# Reading a minibinder interface on a DcrB-related protein

The binder covers a stretch of β-sheet, an adjacent helix and nearby loops on a DcrB-related protein from Morganella morganii. It is an 87-residue minibinder that pairs its first strand with the target's sheet and lays its own helix alongside. Every structure and binding effect here is computed, and none is measured.

Target sequence: MTTYSLNEGTFELPVSGWQDNTMNVFRDPVTQHSLVINRGRIQPGRVDLLGEMTAQIEPLRGVATGVTVGEFSPVRLDNAPGYEALETTLTFVRDKLSYYQFQLSVLQNDKENILVFTYTSLLPFTEADHCSWNRLKHSISLTD

Starting binder: GVFRVTVIIIFEDDDDPTDEDENAVNFLLAFLFGPEVVPIGEVKKRKLKFEYENVKGERFEYDVDVEITQISDNTMIYNARVKKTKL

The two are predicted to dock like this:
Amino acid sequence: MTTYSLNEGTFELPVSGWQDNTMNVFRDPVTQHSLVINRGRIQPGRVDLLGEMTAQIEPLRGVATGVTVGEFSPVRLDNAPGYEALETTLTFVRDKLSYYQFQLSVLQNDKENILVFTYTSLLPFTEADHCSWNRLKHSISLTD
Amino acid sequence: GVFRVTVIIIFEDDDDPTDEDENAVNFLLAFLFGPEVVPIGEVKKRKLKFEYENVKGERFEYDVDVEITQISDNTMIYNARVKKTKL
């Protein structure tokens, strides 16, 4: 039995071992900026976080055009210093829209579960976007 | 707006889906459709067909039909039906 929290309250999961595939999505309806938080796992046989995220991003090249993937950089999370984290940038075109994304992947303490933050703009990033992204990264605090 | 999105992934046919299959579909849905705006009370349909190489070096094609439903001001459901084909 695992207590699960919603915005509206809590309930007990009836079965242990279920994977939480919830996405959290934040959108600004005026600018169409978004922040998406999703959850994944390092697959057995994959060496590290870099390898898993590289593999998960690769399929994007087959479903979008103009795909660029920035070099992955380690990130020290000020308020979660024990967590391994990598960030990159993505750009691509799909359905006539240009996507500009900051992405941060954070390996959890179990060394298996990954929490991924994806900040999306439909326009080239401005200084305000960089400031918002840095503020988000500095604010992350994770519970064991 | 703030949304929780419930992601339901169903592999059609008698394929033997693995955790890696679900993982791959889930990541790509987040990258592509998480940013998408869906009007309240509407259902939107999207298609996605992609290739993925698993840790064993096996290659698959996933043909995904996604139904996106916003059921309240802060809750959405992604229903993904997947046909998996070994390449």

Each variant makes one or more swaps in the binder and is compared with the template, the best design so far.

## The binder's helix

Q: Is L28M predicted to hurt binding?

A: No, predicted binding is essentially unchanged. The binder's Leu28 rests against Pro59 in the target's helix, and methionine, similarly nonpolar but more flexible, does the same. The starting design remains the template.

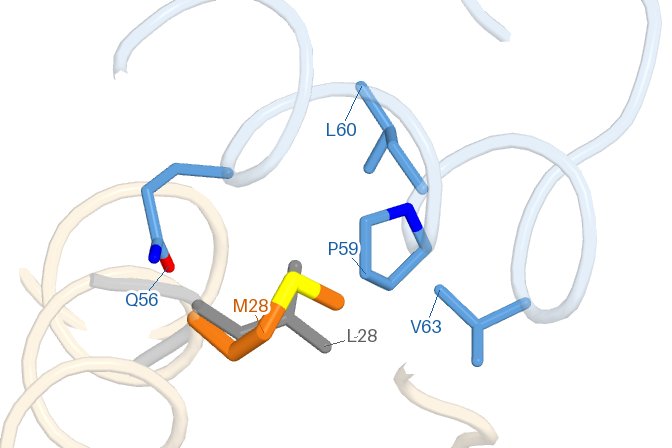
L28M beside target Pro59, Leu60 and Val63, with the old side chain gray, the new one orange and the target's residues blue. Dashes in these pictures mark polar contacts in a single prediction; the text counts only contacts that most of the models share.

Q: How would F27L change the modelled interaction with the target?

A: It would weaken it greatly. The binder's Phe27 reaches from the helix to target Gly40, Met53, Gln56 and Val116, while leucine keeps only Gln56. The smaller side chain probably leaves this pocket underfilled, so the swap is dropped.

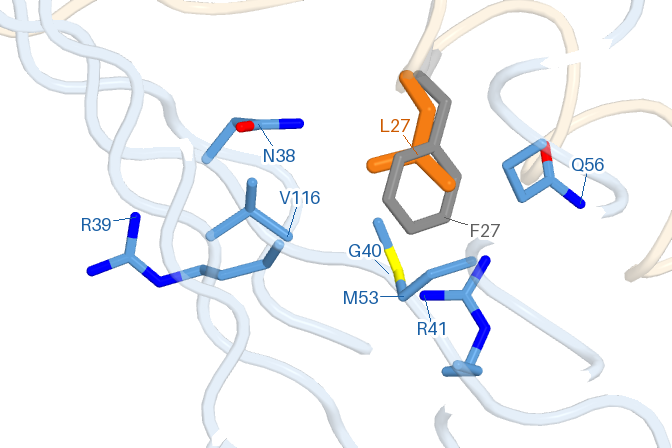
F27L among target Gly40, Met53, Gln56 and Val116.

Q: True or false: relative to the template, A24G/N26R/Y78W would favor predicted binding.

A: False; it would be about the same. On the binder's helix, position 24 hardly reaches target Gln56 as either residue. Arg26 trades a hydrogen bond to the backbone of target Arg39 for bonds to target Asn21, Thr22 and Asn38. Binder Trp78, on the fourth strand, adds target Val25 to the existing Met23 contact. These extra contacts bring no net gain, and the template stands.

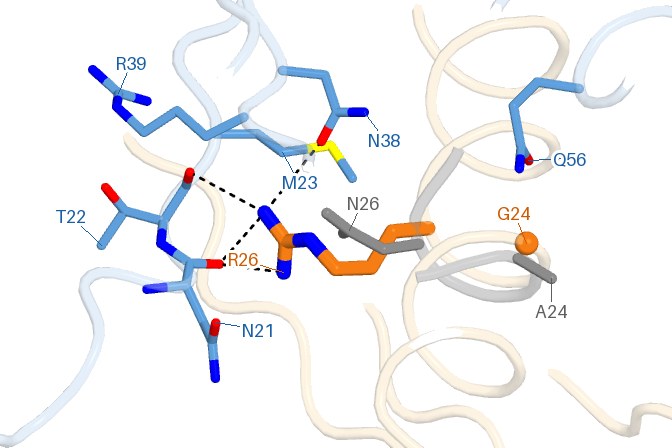
N26R and A24G with target Asn21, Thr22, Asn38, Arg39 and Gln56.

## The flanking strands and loops

Q: Is E36D/L48W/Y52H likely to be harmful to binding?

A: Yes, it is predicted to be very harmful. On the binder's second strand, Trp48 loses leucine's contact with target Val63, and His52 loses tyrosine's hydrogen bonds to target Arg46 and Gln56. The binder's loop residue Asp36 gains a salt bridge to target Arg94. The strand's losses plausibly dominate, but no swap is isolated, and none is kept.

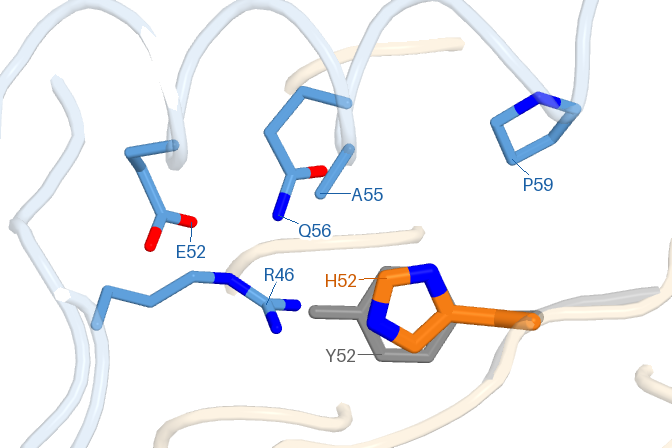
Y52H near target Arg46, Gln56 and Pro59.

Q: What is the predicted effect of R4H/E53W/V55L on binding?

A: Neutral. On the binder's first strand, His4 lies against target Leu6 and Thr22 just as arginine does. Binder position 53 goes from grazing target Arg46 to making no stable contact. Binder Leu55 extends its loop's contact from target Arg46 to Gln43 and Gly45, but the template is unchanged.

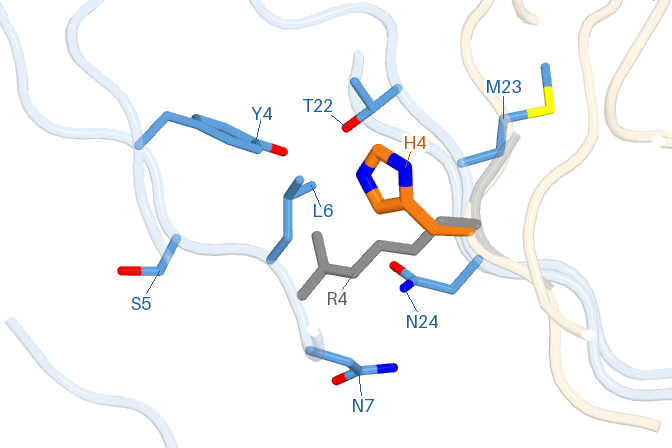
R4H near target Tyr4, Leu6 and Thr22.

Q: Is modelled binding diminished in the D19M/E51Y/V55M variant?

A: Yes, diminished. The binder's helix residue Asp19 forms a salt bridge with target Arg41 and a hydrogen bond with target Gln43, whereas uncharged methionine merely leans on Arg41. Binder position 51 still only brushes target Pro59, and Met55 adds target Gly45 to its Arg46 contact. The lost polar pairing is a plausible cause, though unproven. All three swaps are discarded.

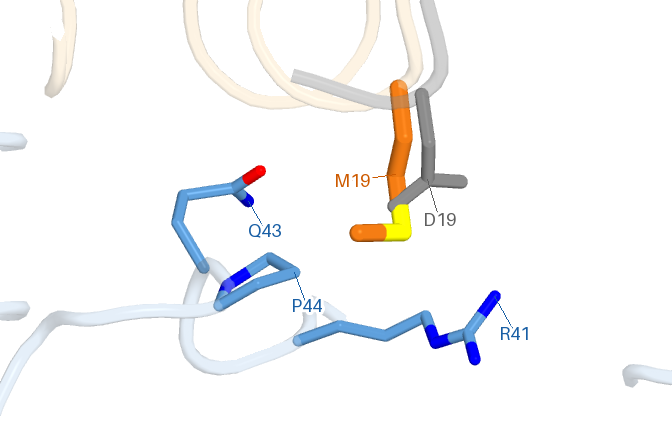
D19M beside target Arg41 and Gln43.

## From the helix to the binder's loops

Q: Does A24L hurt predicted binding?

A: No, it helps. The binder's Ala24 scarcely reaches target Gln56, but leucine extends to target Pro59. Covering that nonpolar ring probably contributes, although contacts also shift elsewhere: binder Leu32 gains target Val63, and binder Asn26 switches its hydrogen bond from target Arg39 to Asn38. This variant becomes the template.

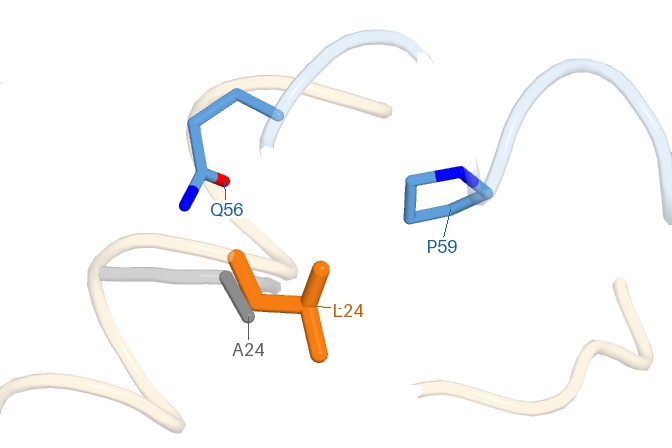
A24L beside target Gln56 and Pro59.

Q: How would P35H change the predicted interaction?

A: It likely wouldn't change it. In the loop after the binder's helix, Pro35 sits against target Tyr99, Thr120 and Leu122. Histidine keeps Tyr99 and Leu122 and exchanges Thr120 for Leu97, apparently an even trade. Proline stays.

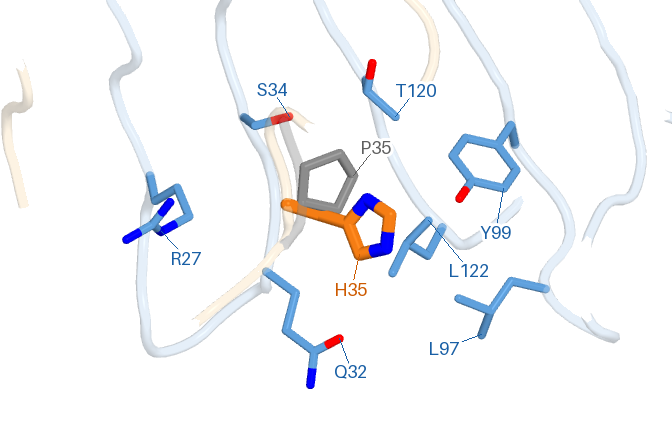
P35H near target Leu97, Tyr99, Thr120 and Leu122.

Q: True or false: V2S would favor binding over the template in the model.

A: False; modelled binding would be about the same. Near the binder's N-terminus, serine touches target Phe26 as valine does, though a backbone hydrogen bond to target Asn7 disappears. The position seems not to need a hydrophobic side chain. The template keeps valine.

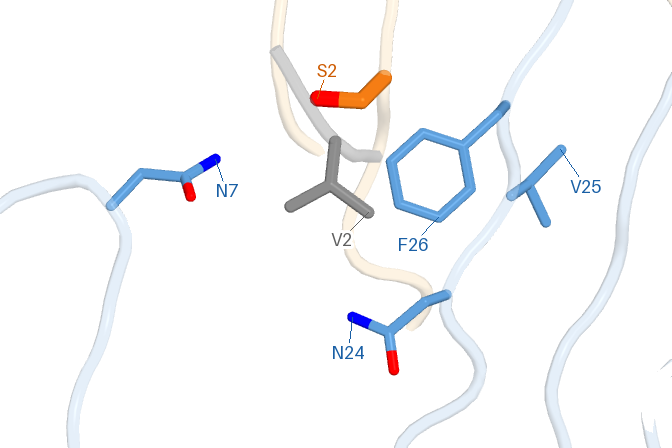
V2S near target Asn7 and Phe26.

Q: Is E20R/L32F/V37I expected to harm binding?

A: Yes, it is expected to be very harmful, and the binder can no longer be placed on the target with confidence. In the template, helix residue Glu20 pairs with target Arg46, Leu32 nestles against target Leu60, Val63 and Phe92, and loop residue Val37 touches target Arg27. Charge reversal at 20 or crowding at 32 could be responsible, but there are no reliable new contacts to check. The variant is dropped.

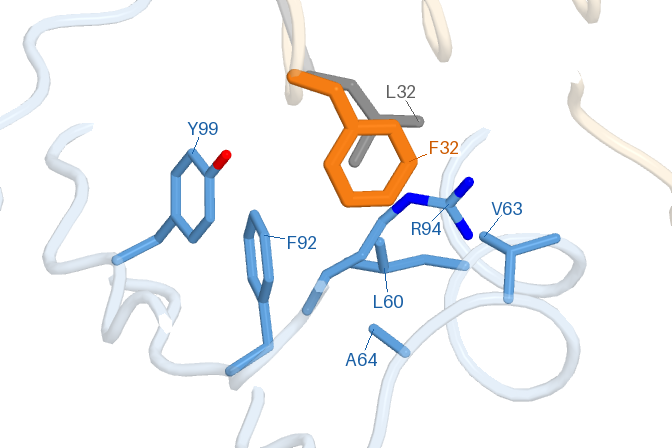
L32F with target Leu60, Val63 and Phe92.

## The first strand and the length of the helix

Q: What is the computed effect of F3M/V5I/F27L on binding?

A: Negative, and strongly so. Binder Met3 and Ile5 preserve the strand's backbone bonds to target Val25 and Met23, although Met3 loses contact with target Arg27. Binder Leu27 again touches only target Gln56. Since F27L alone causes a large predicted loss, it is the likeliest cause. The template stands.

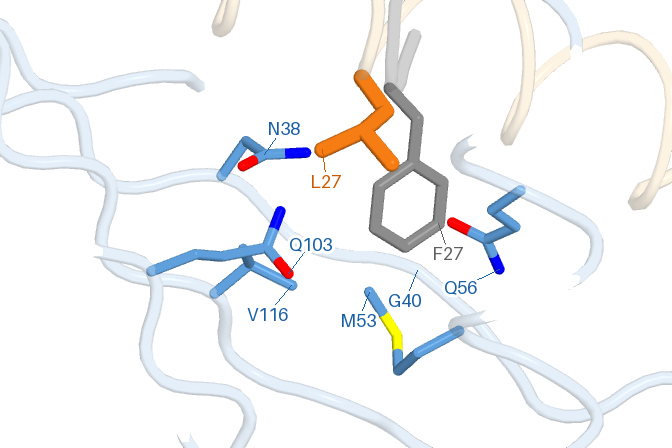
F27L with target Gly40, Met53, Gln56 and Val116.

Q: Is predicted binding diminished in the D19H/E20D/N23Q variant?

A: No, it is about level. Early in the binder's helix, His19 replaces the salt bridge to target Arg41 with a hydrogen bond, while Asp20 moves its salt bridge from target Arg46 to Arg41, perhaps compensating. Binder Gln23 keeps asparagine's bonds to target Glu52 and the Arg41 backbone, and also touches target Gly40 and Gln56. Binder Leu24 loses target Pro59. Nothing is carried forward.

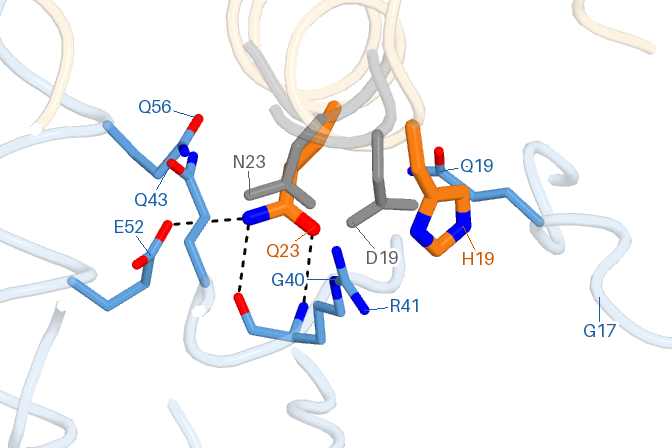
N23Q and D19H near target Gly40, Arg41, Glu52 and Gln56.

Q: Is R4Q/L24S/L29Q predicted to hurt binding?

A: Yes, it is. Binder Gln4 gives up arginine's hydrogen bonds to target Tyr4 and Ser5, along with most of its packing. On the binder's helix, Ser24 no longer reaches target Pro59, while Gln29 moves closer to target Met23. Shrinking position 24 probably undoes the earlier gain, though position 4 may share the cost. The swaps are not kept.

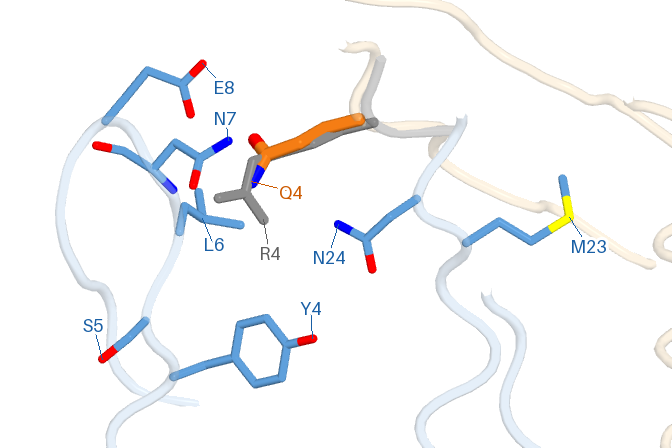
R4Q near target Tyr4, Ser5 and Leu6.

Q: How would F31K/L32A/V37L change the computed interaction?

A: It would weaken it sharply. The binder's Phe31 packs against target Ile57 and Gln103. Lysine instead reaches target Leu90 and hydrogen-bonds to Gln103 and Thr118, probably at the price of burying a charge. Binder Ala32 loses target Leu60, Val63 and Phe92 and touches only Arg94, while Leu37 retains target Arg27. Lost hydrophobic packing at the helix's end is the likely explanation, and the template stands.

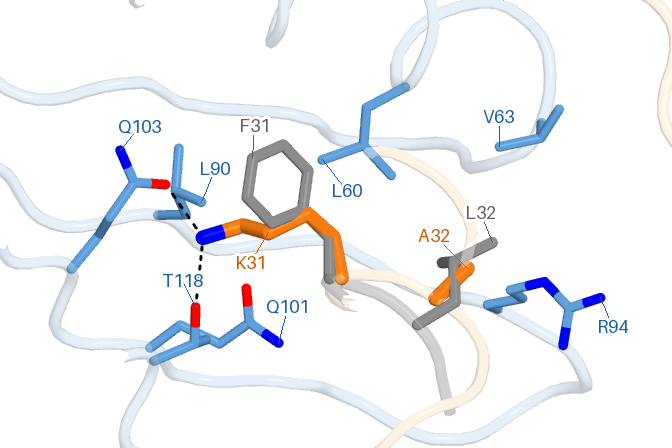
F31K and L32A among target Leu60, Val63, Leu90, Gln103 and Thr118.

Q: True or false: F3I would improve predicted binding relative to the template.

A: False; it would be essentially unaffected. Binder Ile3 keeps both the backbone bond and the packing with target Val25, losing only target Arg27. Strand pairing here apparently needs no aromatic ring. The swap is not adopted.

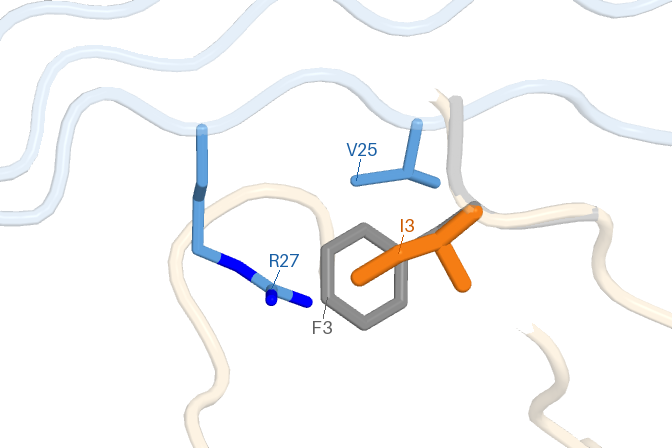
F3I beside target Val25 and Arg27.

## Where the helix meets the target's sheet

Q: Is A30V/E36D/K47Q likely to harm modelled binding?

A: Yes, the modelled loss is large. The binder's Ala30 faces target Met23 and Asn38, and valine also meets target Val36 and Thr118. Binder Asp36 and Gln47 keep their backbone bonds to target Arg27 and Arg94, respectively, but three hydrogen bonds vanish elsewhere. Branched valine may crowd a snug site. However, E36D also appears in an earlier variant with a large predicted loss, so the cause is unsettled. The variant is dropped.

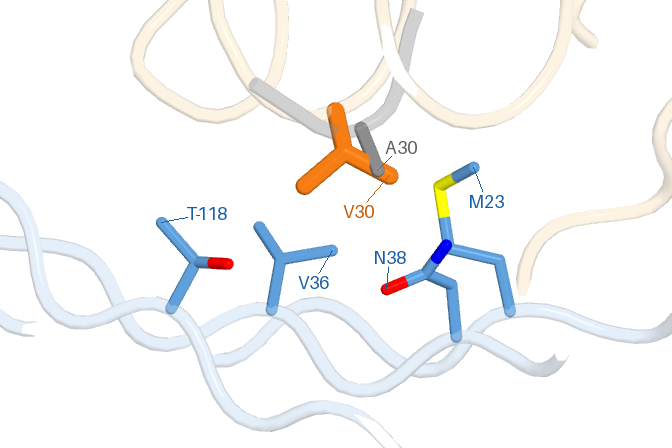
A30V against target Met23, Val36, Asn38 and Thr118.

Q: What is the predicted effect of D19E/A30G/Y52R?

A: Negative. Binder Glu19 keeps the salt bridge to target Arg41 but not the hydrogen bond to target Gln43. Gly30 lacks alanine's packing on the target's sheet and may loosen the binder's helix. Binder Arg52 replaces tyrosine's hydrogen bonds with a positive charge close to target Arg46. Any of these could contribute, and none is kept.

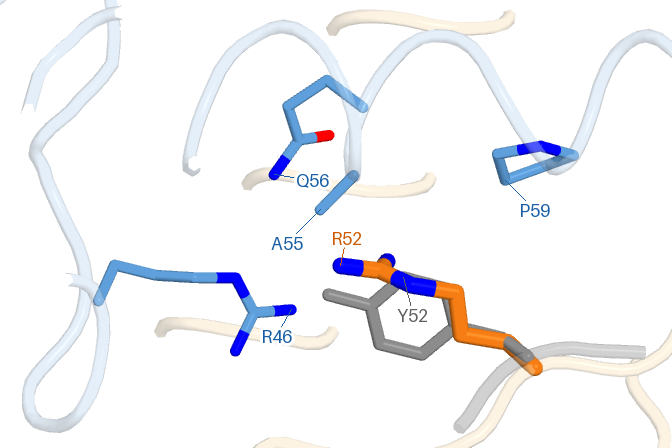
Y52R near target Arg46, Ala55, Gln56 and Pro59.

Q: Is computed binding diminished in the F3Y/N23Q/L28M variant?

A: No; it is enhanced. Binder Gln23 keeps its bonds to target Arg41 and Glu52, adding a hydrogen bond to target Gln43 and packing on Gly40. Binder Tyr3 retains the strand pairing and the target Arg27 contact but no longer packs on Val25. Binder Met28 covers target Pro59, Leu60 and Val63, as leucine does. The longer reach of Gln23 may help, but N23Q also appears in a neutral variant, so credit belongs to the trio. This variant becomes the template.

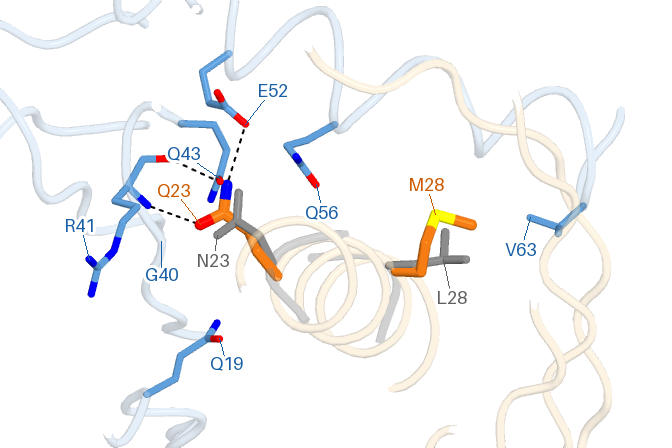
N23Q and L28M with target Gly40, Arg41, Gln43, Glu52 and Val63.

## What the target wants

The best design carries F3Y/N23Q/A24L/L28M. It is predicted to bind far better than the starting design, and its interface is modelled with confidence.

Final binder: GVYRVTVIIIFEDDDDPTDEDEQLVNFMLAFLFGPEVVPIGEVKKRKLKFEYENVKGERFEYDVDVEITQISDNTMIYNARVKKTKL

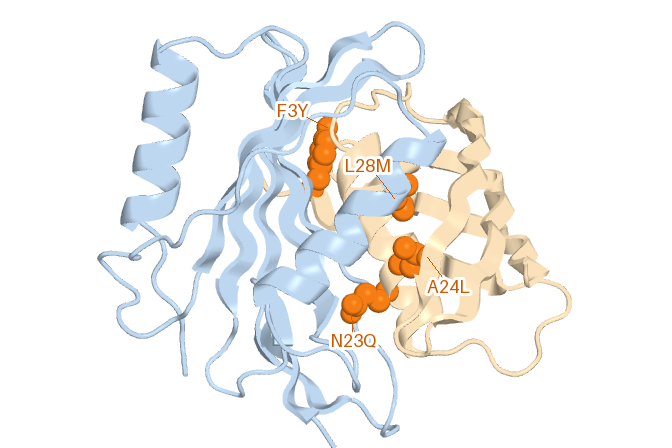
The final complex, with the target pale blue, the binder pale orange and the side chains that differ from the start as orange spheres.

The predictions favor a binder helix with a well-filled hydrophobic face. The clearest evidence is for Phe27, in the pocket by target Met53 and Val116, and Leu24, beside target Pro59. Leucine or methionine suits binder position 28. Multi-swap variants suggest keeping the binder's Phe31, Leu32 and small Ala30.

Around target Arg41, Gln43, Arg46 and Glu52, the predictions favor acidic and hydrogen-bonding partners: binder Asp19, Glu20, Gln23 and Tyr52. The binder's first strand pairs with target Met23 and Val25 through its backbone, and positions 2 and 3 tolerate some variety.

The predictions argue against shrinking binder position 27 and, less directly, against small residues at 24 or 32, a charge at 31, or positive side chains facing target Arg46. Extra contacts alone are no guarantee of stronger predicted binding.